Interviewer: The starting design is an 89-residue minibinder against the phosphatase NudJ from Saccharophagus degradans.

Target: MNEWYAHVTVATVIENNGKFLLVHEKTDNGEKYNQPAGHLEPNETLFEAALRETKEETGWDVELTGLVRINQYTAPSNGVTYLRVTFSARPLAHNADAKLDAGIIEANWFSLEEIKQLGNKLRSPLVLSDIEFNLTQPKLPLNYVNCYQPSK

Starting design: MELELANGRTVEAEGLSPARDADTGEDIYVPRARLYDEDAEQYVALVIYIRLEDGKITGRVPAAAPKEPSLRDLPVKSIDATEEEILAQ

This is the structural model for those sequences.
């Protein structure tokens, strides 16, 4: 009848000095906070998608440091199933004058306590959940995500 | 522009944007680049810093690919562009 598929997305938990980088963005359900995140696009690896989304939404260049986890999440608001690959990263460089993607209000650093207090302003339960998982569980080496592409 | 790395590899760098190094506070440029790793049969994304005042460049293999120590912090030997061409981007 119809073609069902999951939406493959990436997200990046970026930590510096005990704070985490979040994006304040406009959504159909009001203004929300999320990790820098977005869909995998054609002709890029999952790693490249994470770096690209982070740069586009925050102006930050980052170094990915590990795989936090993979989430299957069906959003109640639209019924879409996401396969969200969440990486950890550390900040490398910032362009504070960057023009951010459409719909992005700003990016800022938040403590864990500030994030918990955002409550329903978080884009999904995964925003806090992935940060807490990142803080309490070992991360997998990045080579557990293999972006194999034979040459030719 | 093309960058020649210390290991003899050449990369095409694009999207050169100004940035401030988070550790040192230095003004730098951070182009996008990628290398194809023949052994791992996959692209490796590079974060490359360009400092124009002393010509020093660092390339980093993000931890986004199989660990490849020879690619981390790999110096750039030469840049196929003038300072004016770089600054115009």
């Amino acid at each position: 009848m119809n073609e069902w598929y999951a939406h493959v997305t990436v997200a990046t938990v970026i930590e510096n000095n005990g704070k985490f980088l979040l994006v304040h963005e406009k959504t159909d359900n009001g203004e929300k906070y999320n990790q820098p995140a977005g869909h995998l696009e054609p002709n890029e690896t999952l790693f490249e998608a994470a770096l690209r989304e982070t740069k586009e939404e925050t102006g930050w260049d980052v170094e990915l440091t590990g795989l936090v986890r993979i989430n299957q999440y069906t959003a109640p608001s639209n019924g879409v199933t996401y396969l969200r690959v969440t990486f950890s990263a550390r900040p490398l460089a910032h362009n504070a004058d960057a023009k951010l993607d459409a719909g992005i209000i700003e990016a800022n650093w938040f403590s864990l306590e500030e994030i918990k207090q955002l409550g329903n302003k978080l884009r999904s339960p995964l925003v806090l959940s992935d940060i807490e998982f990142n803080l309490t569980q070992p991360k997998l080496p990045l080579n557990y995500v293999n972006c194999y592409q034979p040459s030719k | 522009m093309e960058l020649e790395l210390a290991n003899g590899r050449t990369v095409e760098a694009e999207g050169l944007s100004p940035a401030r190094d988070a550790d040192t506070g230095e003004d730098i440029y951070v182009p996008r680049a990628r290398l194809y790793d023949e052994d791992a049969e996959q692209y490796v994304a590079l974060v490359i810093y360009i400092r124009l005042e002393d010509g020093k460049i660092t390339g980093r293999v993000p931890a986004a690919a199989p660990k490849e120590p020879s690619l981390r912090d790999l110096p750039v030997k030469s840049i196929d562009a003038t300072e004016e061409e770089i600054l115009a981007q």

How does it sit on the target?

Designer: Every structure and every verdict on binding here comes from a prediction, with nothing measured. The binder's Arg20 and Ala22 pair backbone to backbone with the target's His94 and Leu92, and Ala22 rests against target Trp60. Binder Tyr36 and residues 41 to 43 hold the target's C-terminal tail. Salt bridges join binder Asp23, Arg34 and Arg72 to target Arg90, Glu48 and Glu63, respectively.

Interviewer: Each design builds on the best so far, the parent. Is R20D+A22E an improvement over the start?

Designer: No, it's predicted to be a large step backward. The strand residue Arg20 and the loop residue Ala22 originally pair with target His94 and Leu92, but this design has no reliable placement. Adding negative charges near target Trp60 and Asp61 may be unfavorable.

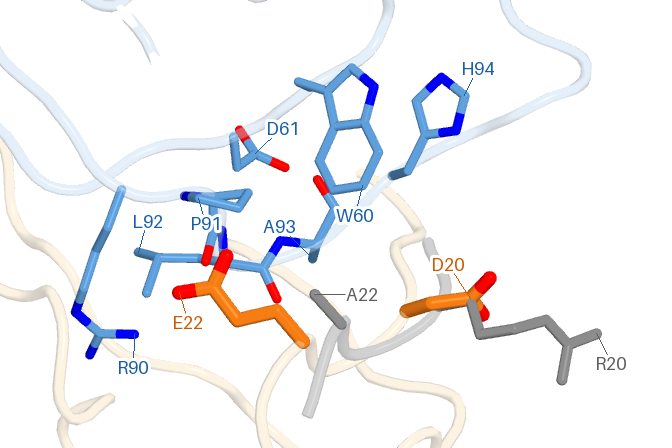
A22E and R20D laid onto the parent's pose near target Trp60, Leu92 and His94, with old side chains gray, new ones orange and target residues blue. Each close-up shows one of several predicted models, with close polar atoms joined by dashes; only those that persist from model to model count as bonds in the text.

Interviewer: Is R20T+A22F+E41Q a stronger binder?

Designer: Yes, far stronger in the prediction, and it becomes the parent. Phe22 keeps alanine's contacts with target Trp60 and Leu92 and also reaches Asn16 and Pro91. Thr20 preserves the backbone bond to target His94. On its strand, Gln41 stays against target Tyr148 and Gln149, though the hydrogen bond to Tyr148 and the contact with Pro150 go. A ring covering a largely nonpolar patch is a plausible cause, but the mutations aren't tested separately.

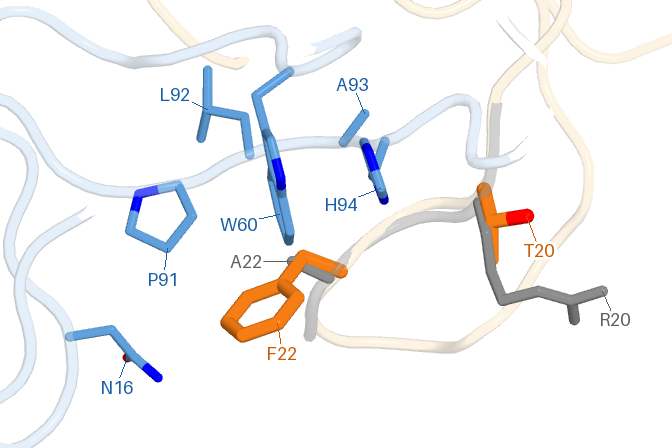
A22F and R20T with target Asn16, Trp60, Pro91, Leu92 and His94.

Interviewer: Should R32E+V47M+K67R go into the affinity-maturation round?

Designer: No, it's expected to undermine binding badly. The strand residue Val47 touches target Leu92, whereas methionine meets Asp61, probably a poorer partner for a nonpolar side chain. Binder positions 32 and 67 lose their faint contacts, and binder Tyr49 loses its bond to the Leu92 backbone.

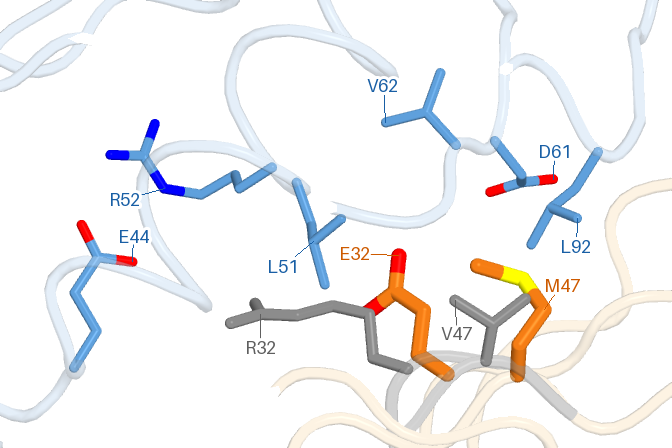
V47M and R32E with target Glu44, Leu51, Asp61 and Leu92.

Interviewer: Does D21Q+Q41L+K67R improve on the parent?

Designer: No, the prediction is much worse. In the parent, Gln41 lies against target Tyr148 and pairs with Gln149, while Asp21 and Lys67 only graze the target. Leucine could make the same backbone bond, and without a trustworthy pose the cause stays open.

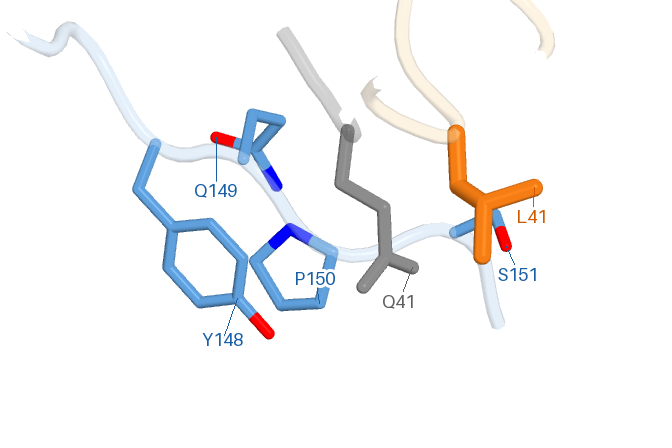
Q41L laid onto the parent's pose beside target Tyr148 and Gln149.

Interviewer: Does V30W+Q42F bind more strongly?

Designer: No, it's modelled as far weaker, with no convincing pose. The parent's loop residue Val30 touches target Asp61, and its strand residue Gln42 hydrogen-bonds to target Asn146. Phenylalanine's side chain cannot make that bond, and tryptophan may be too bulky for valine's place.

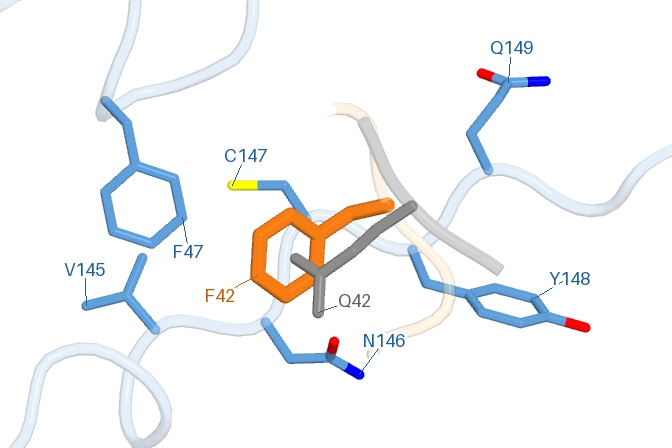
Q42F laid onto the parent's pose near target Asn146 and Cys147.

Interviewer: Is A19F+D21I+P66I worth taking into affinity maturation?

Designer: No, predicted binding falls sharply. The parent's Ala19 and Asp21 skim the target around Ala93, and its loop residue Pro66 rests on target Phe47. Crowding along the binder's strand or losing proline's rigidity could matter, but there is no dependable complex to inspect.

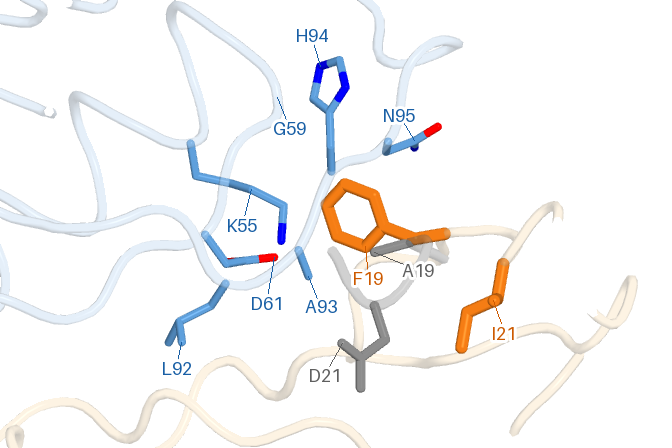
A19F and D21I laid onto the parent's pose near target Asp61, Ala93 and His94.

Interviewer: Is E38K+Y43G an improvement?

Designer: No, it's a large computed setback. Binder Tyr43 lies against target Gln149, and loop residue Glu38 brushes target Ser151. After mutation the binder shifts: Lys38 has no lasting partner, Gly43 pairs with the backbone of target Asn43, and Arg34 loses its bridge to target Glu48. Glycine removes a ring and may also loosen the strand.

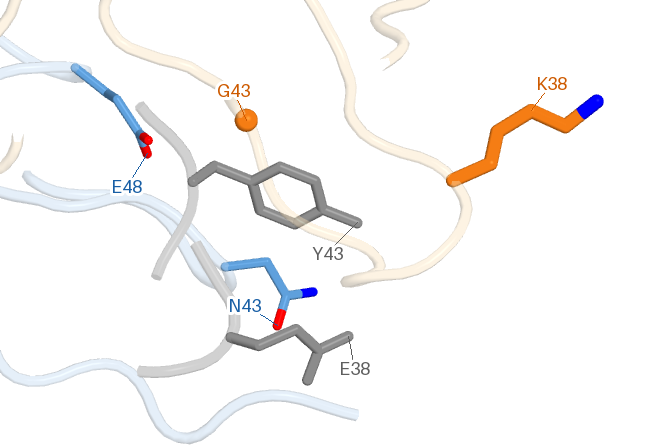
Y43G and E38K, with the old binder laid onto the new pose near target Asn43 and Glu48.

Interviewer: Is P18N+T20N+D21S a stronger binder?

Designer: No, it's predicted to be much weaker, and its placement is uncertain. Binder Pro18 and Thr20 bond to target Asn95 and His94 through their backbones. Asparagine could do that too, but it favors strands less than threonine does, so this segment may hold its shape less well.

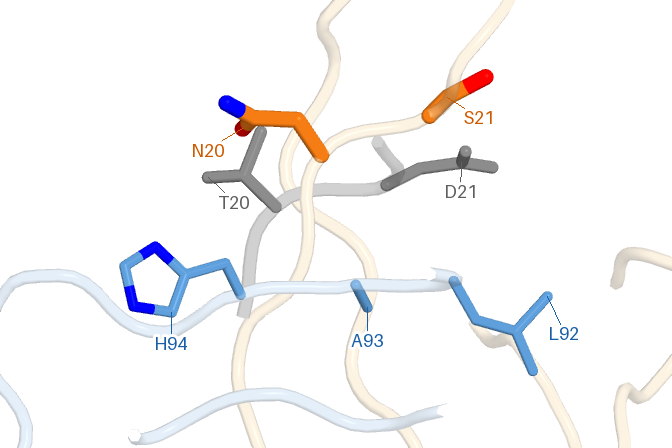
T20N and D21S laid onto the parent's pose beside target Leu92, Ala93 and His94.

Interviewer: Should D23I+A45H+K67Q go forward?

Designer: No, it's expected to hurt binding greatly. On its strand, His45 settles against target Leu51, which alanine only brushes. Binder position 23 has no stable contact before or after, and position 67 loses only faint ones. These small differences don't explain the drop.

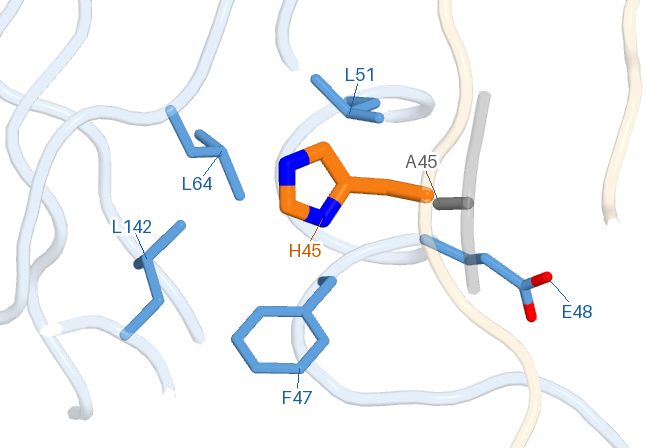
A45H with target Phe47, Glu48 and Leu51.

Interviewer: Does T20A+R34K+K67E beat the parent?

Designer: No, it's a long step backward in the prediction, with no clear docking. The parent's Thr20 pairs with target His94, and its strand residue Arg34 bridges to target Glu48. Lysine keeps that charge with less reach, while Glu67 puts an acid near target Glu63. Any of the mutations could contribute.

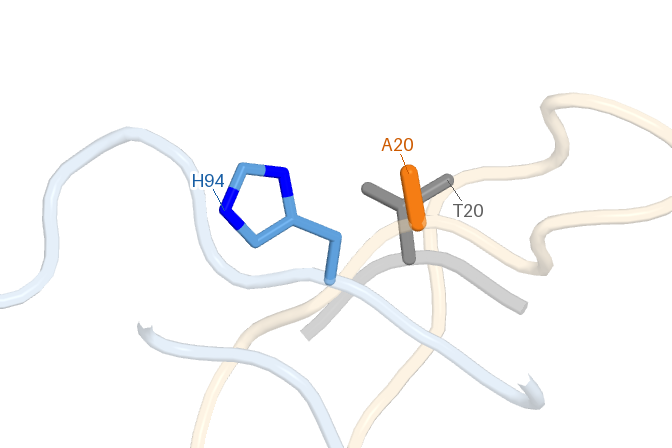
T20A beside target His94.

Interviewer: Does F22S+Y49A bind more tightly?

Designer: No, it's modelled as far weaker and finds no reliable pose. Serine cannot cover target Trp60 and Pro91 as Phe22 does. Alanine removes the strand residue Tyr49's hydroxyl, and with it the means of bonding to the target's Leu92 backbone. Stripping both rings probably leaves this patch poorly held.

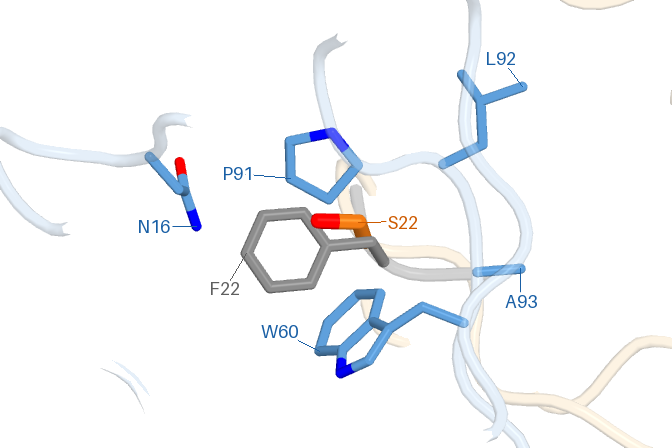
F22S with target Asn16, Trp60, Pro91 and Leu92.

Interviewer: Does R34H+A40F belong in the maturation round?

Designer: No, computed binding suffers heavily. Histidine, shorter and mostly neutral, only grazes target Glu48 where arginine forms a salt bridge. In the binder's loop, Phe40 lacks even alanine's light touch on target Tyr148. Binder Tyr36 also loses its bonds to the tail, so the damage appears to spread.

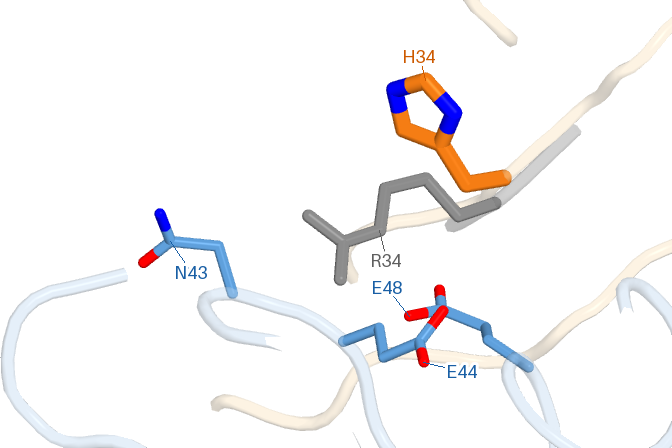
R34H with target Asn43, Glu44 and Glu48.

Interviewer: Is I28Q+Q42R+A65E an improvement over the parent?

Designer: No, it's predicted to be far worse. In the parent, Ile28 brushes target Ala93, Gln42 bonds to target Asn146, and Ala65 sits on target Phe47. All are strand positions. A charge against that phenyl ring could be costly, though the new pose is too uncertain to tell.

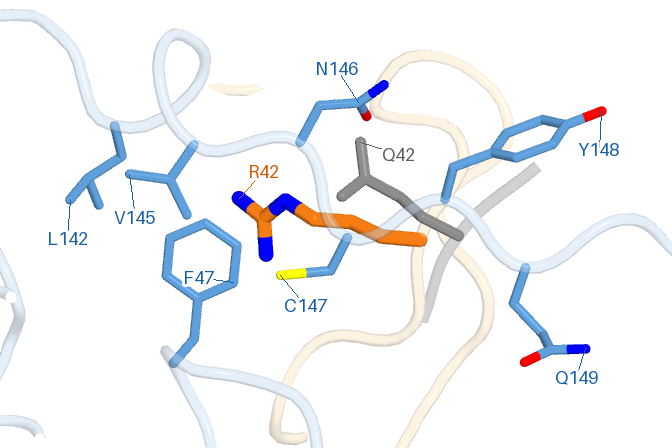
Q42R laid onto the parent's pose near target Phe47, Asn146 and Cys147.

Interviewer: Is F22Y+R34Y+P66M a stronger binder?

Designer: No, it's weaker in the prediction. Tyr22 adds a hydrogen bond to target Asn16 but stops packing against Leu92. Tyr34 touches target Glu48 without a salt bridge, and Met66 reaches target Leu142 as well as Phe47. The tail gains contacts too, yet the additions apparently don't make up for the losses.

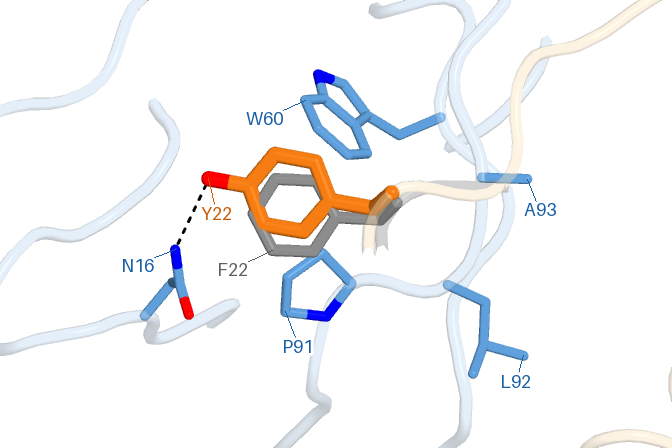
F22Y with target Asn16, Trp60, Pro91 and Leu92.

Interviewer: Should T10R+R32Y go into the affinity-maturation round?

Designer: Yes, it's predicted to boost binding, and this design becomes the parent. The strand residue Arg32 only skims target Glu44 and Arg52, whereas tyrosine lies against target Leu51 and Asp61 and hydrogen-bonds to the latter. Its ring and hydroxyl seem suited to that mixed surface. Binder position 10 has no lasting contact either way, so Tyr32 is the likelier contributor, though it isn't isolated.

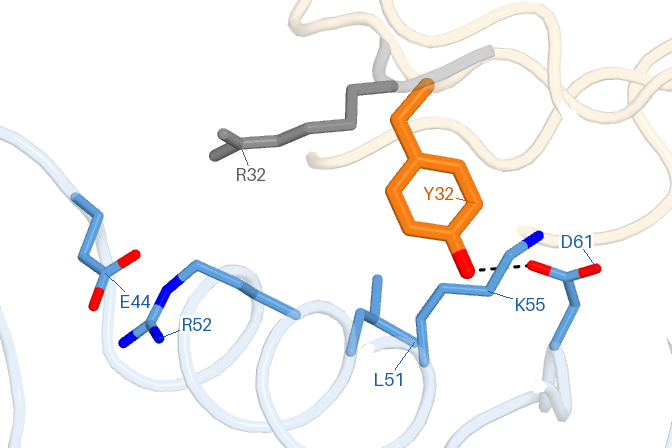
R32Y with target Glu44, Leu51, Arg52 and Asp61.

Interviewer: Does F22Y+D23E+R34K improve on this new parent?

Designer: No, it's a major predicted setback. Tyr22 again trades packing on target Leu92 for a bond to Asn16. In this parent, the loop residue Asp23 bridges to target Arg90, and glutamate loses that link. Lys34 keeps the bridge to target Glu48, but binder Tyr32 comes away from target Leu51 and Asp61. Even conservative swaps seem able to disturb the fit elsewhere.

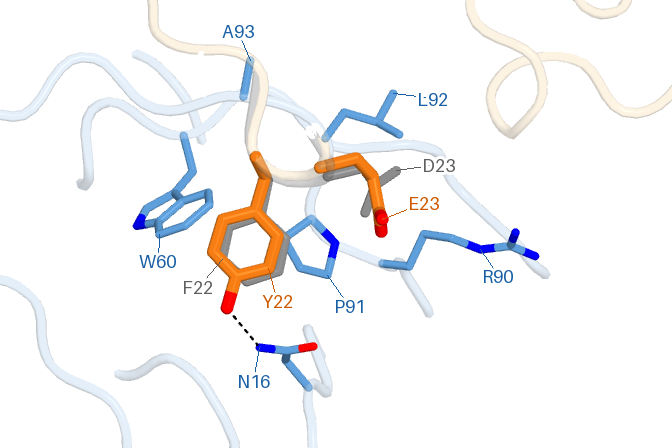
F22Y and D23E with target Asn16, Trp60, Arg90 and Leu92.

Interviewer: Does F22W+A65S bind more strongly?

Designer: No, it's computed to be much weaker. Trp22 retains target Trp60, Pro91 and Leu92 but loses Asn16, and Ser65 gives up alanine's contact with target Phe47. Binder Tyr32 moves from target Leu51 and Asp61 to Arg52 and Lys55. Either the bigger ring or the polar serine might alter how the binder sits.

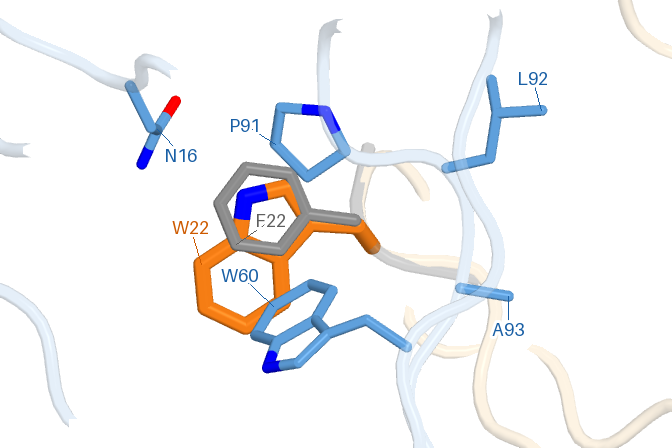
F22W with target Asn16, Trp60, Pro91 and Leu92.

Interviewer: Should Q41E+Y49D be carried forward?

Designer: No, it's expected to undermine binding severely. Glu41 only brushes target Tyr148 and Gln149, which glutamine holds, and Asp49 lacks tyrosine's bond to target Leu92. Binder Tyr36 also releases the tail. Glu41 engages the tail in the starting design, which casts suspicion on the short, charged Asp49 without settling the matter.

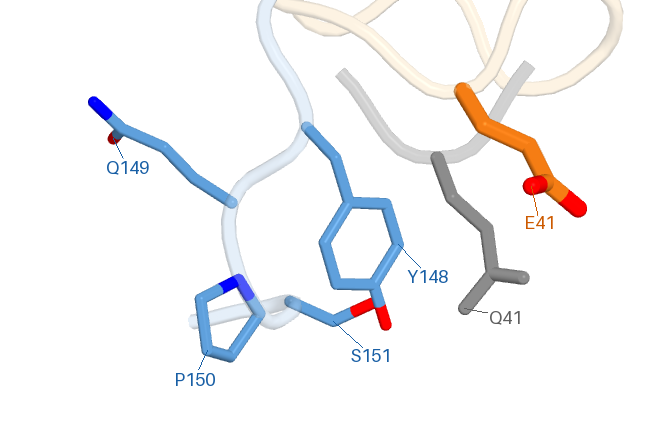
Q41E with target Tyr148, Gln149 and Pro150.

Interviewer: Which design comes out best overall?

Designer: The one carrying T10R+R20T+A22F+R32Y+E41Q. It's predicted to bind far better than the start, with a confidently modelled interface.

Final design: MELELANGRRVEAEGLSPATDFDTGEDIYVPYARLYDEDAQQYVALVIYIRLEDGKITGRVPAAAPKEPSLRDLPVKSIDATEEEILAQ

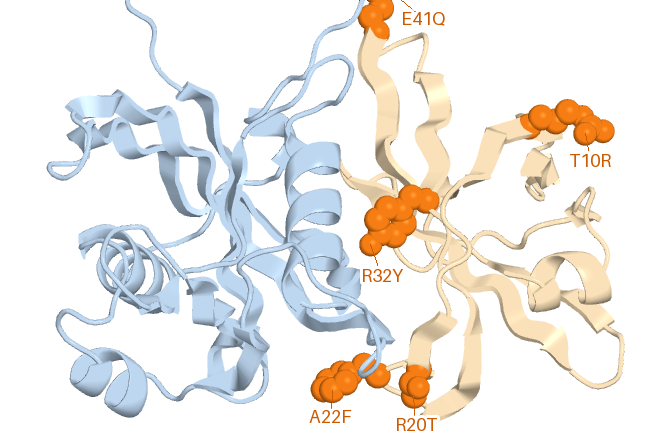
The whole final complex, with the target pale blue, the binder pale orange and side chains that differ from the start as orange spheres.

Interviewer: What does this target want from a binder?

Designer: The mutations come in groups, so preferences at single positions are inferences. The predictions favor backbone pairing with target Leu92 and His94, with a strand-friendly residue such as threonine at binder position 20 and phenylalanine at 22 covering target Trp60 and Pro91. They also favor tyrosines that offer a hydroxyl: Tyr32 at target Leu51 and Asp61, Tyr49 at the Leu92 backbone, and Tyr36 at the tail, alongside binder Gln41, Gln42 and Tyr43.

Around these, the favored design has Arg34 facing target Glu48 and Asp23 facing target Arg90. Compact nonpolar residues complete it, with Val47 on target Leu51 and Leu92, and Ala65 and Pro66 on target Phe47.

The predictions disfavor designs that strip the interface rings, put polar groups against target Phe47, or replace binder Phe22 or Arg34, even with close relatives. Extra bulk or a new hydrogen bond is best avoided when it comes at the cost of these contacts.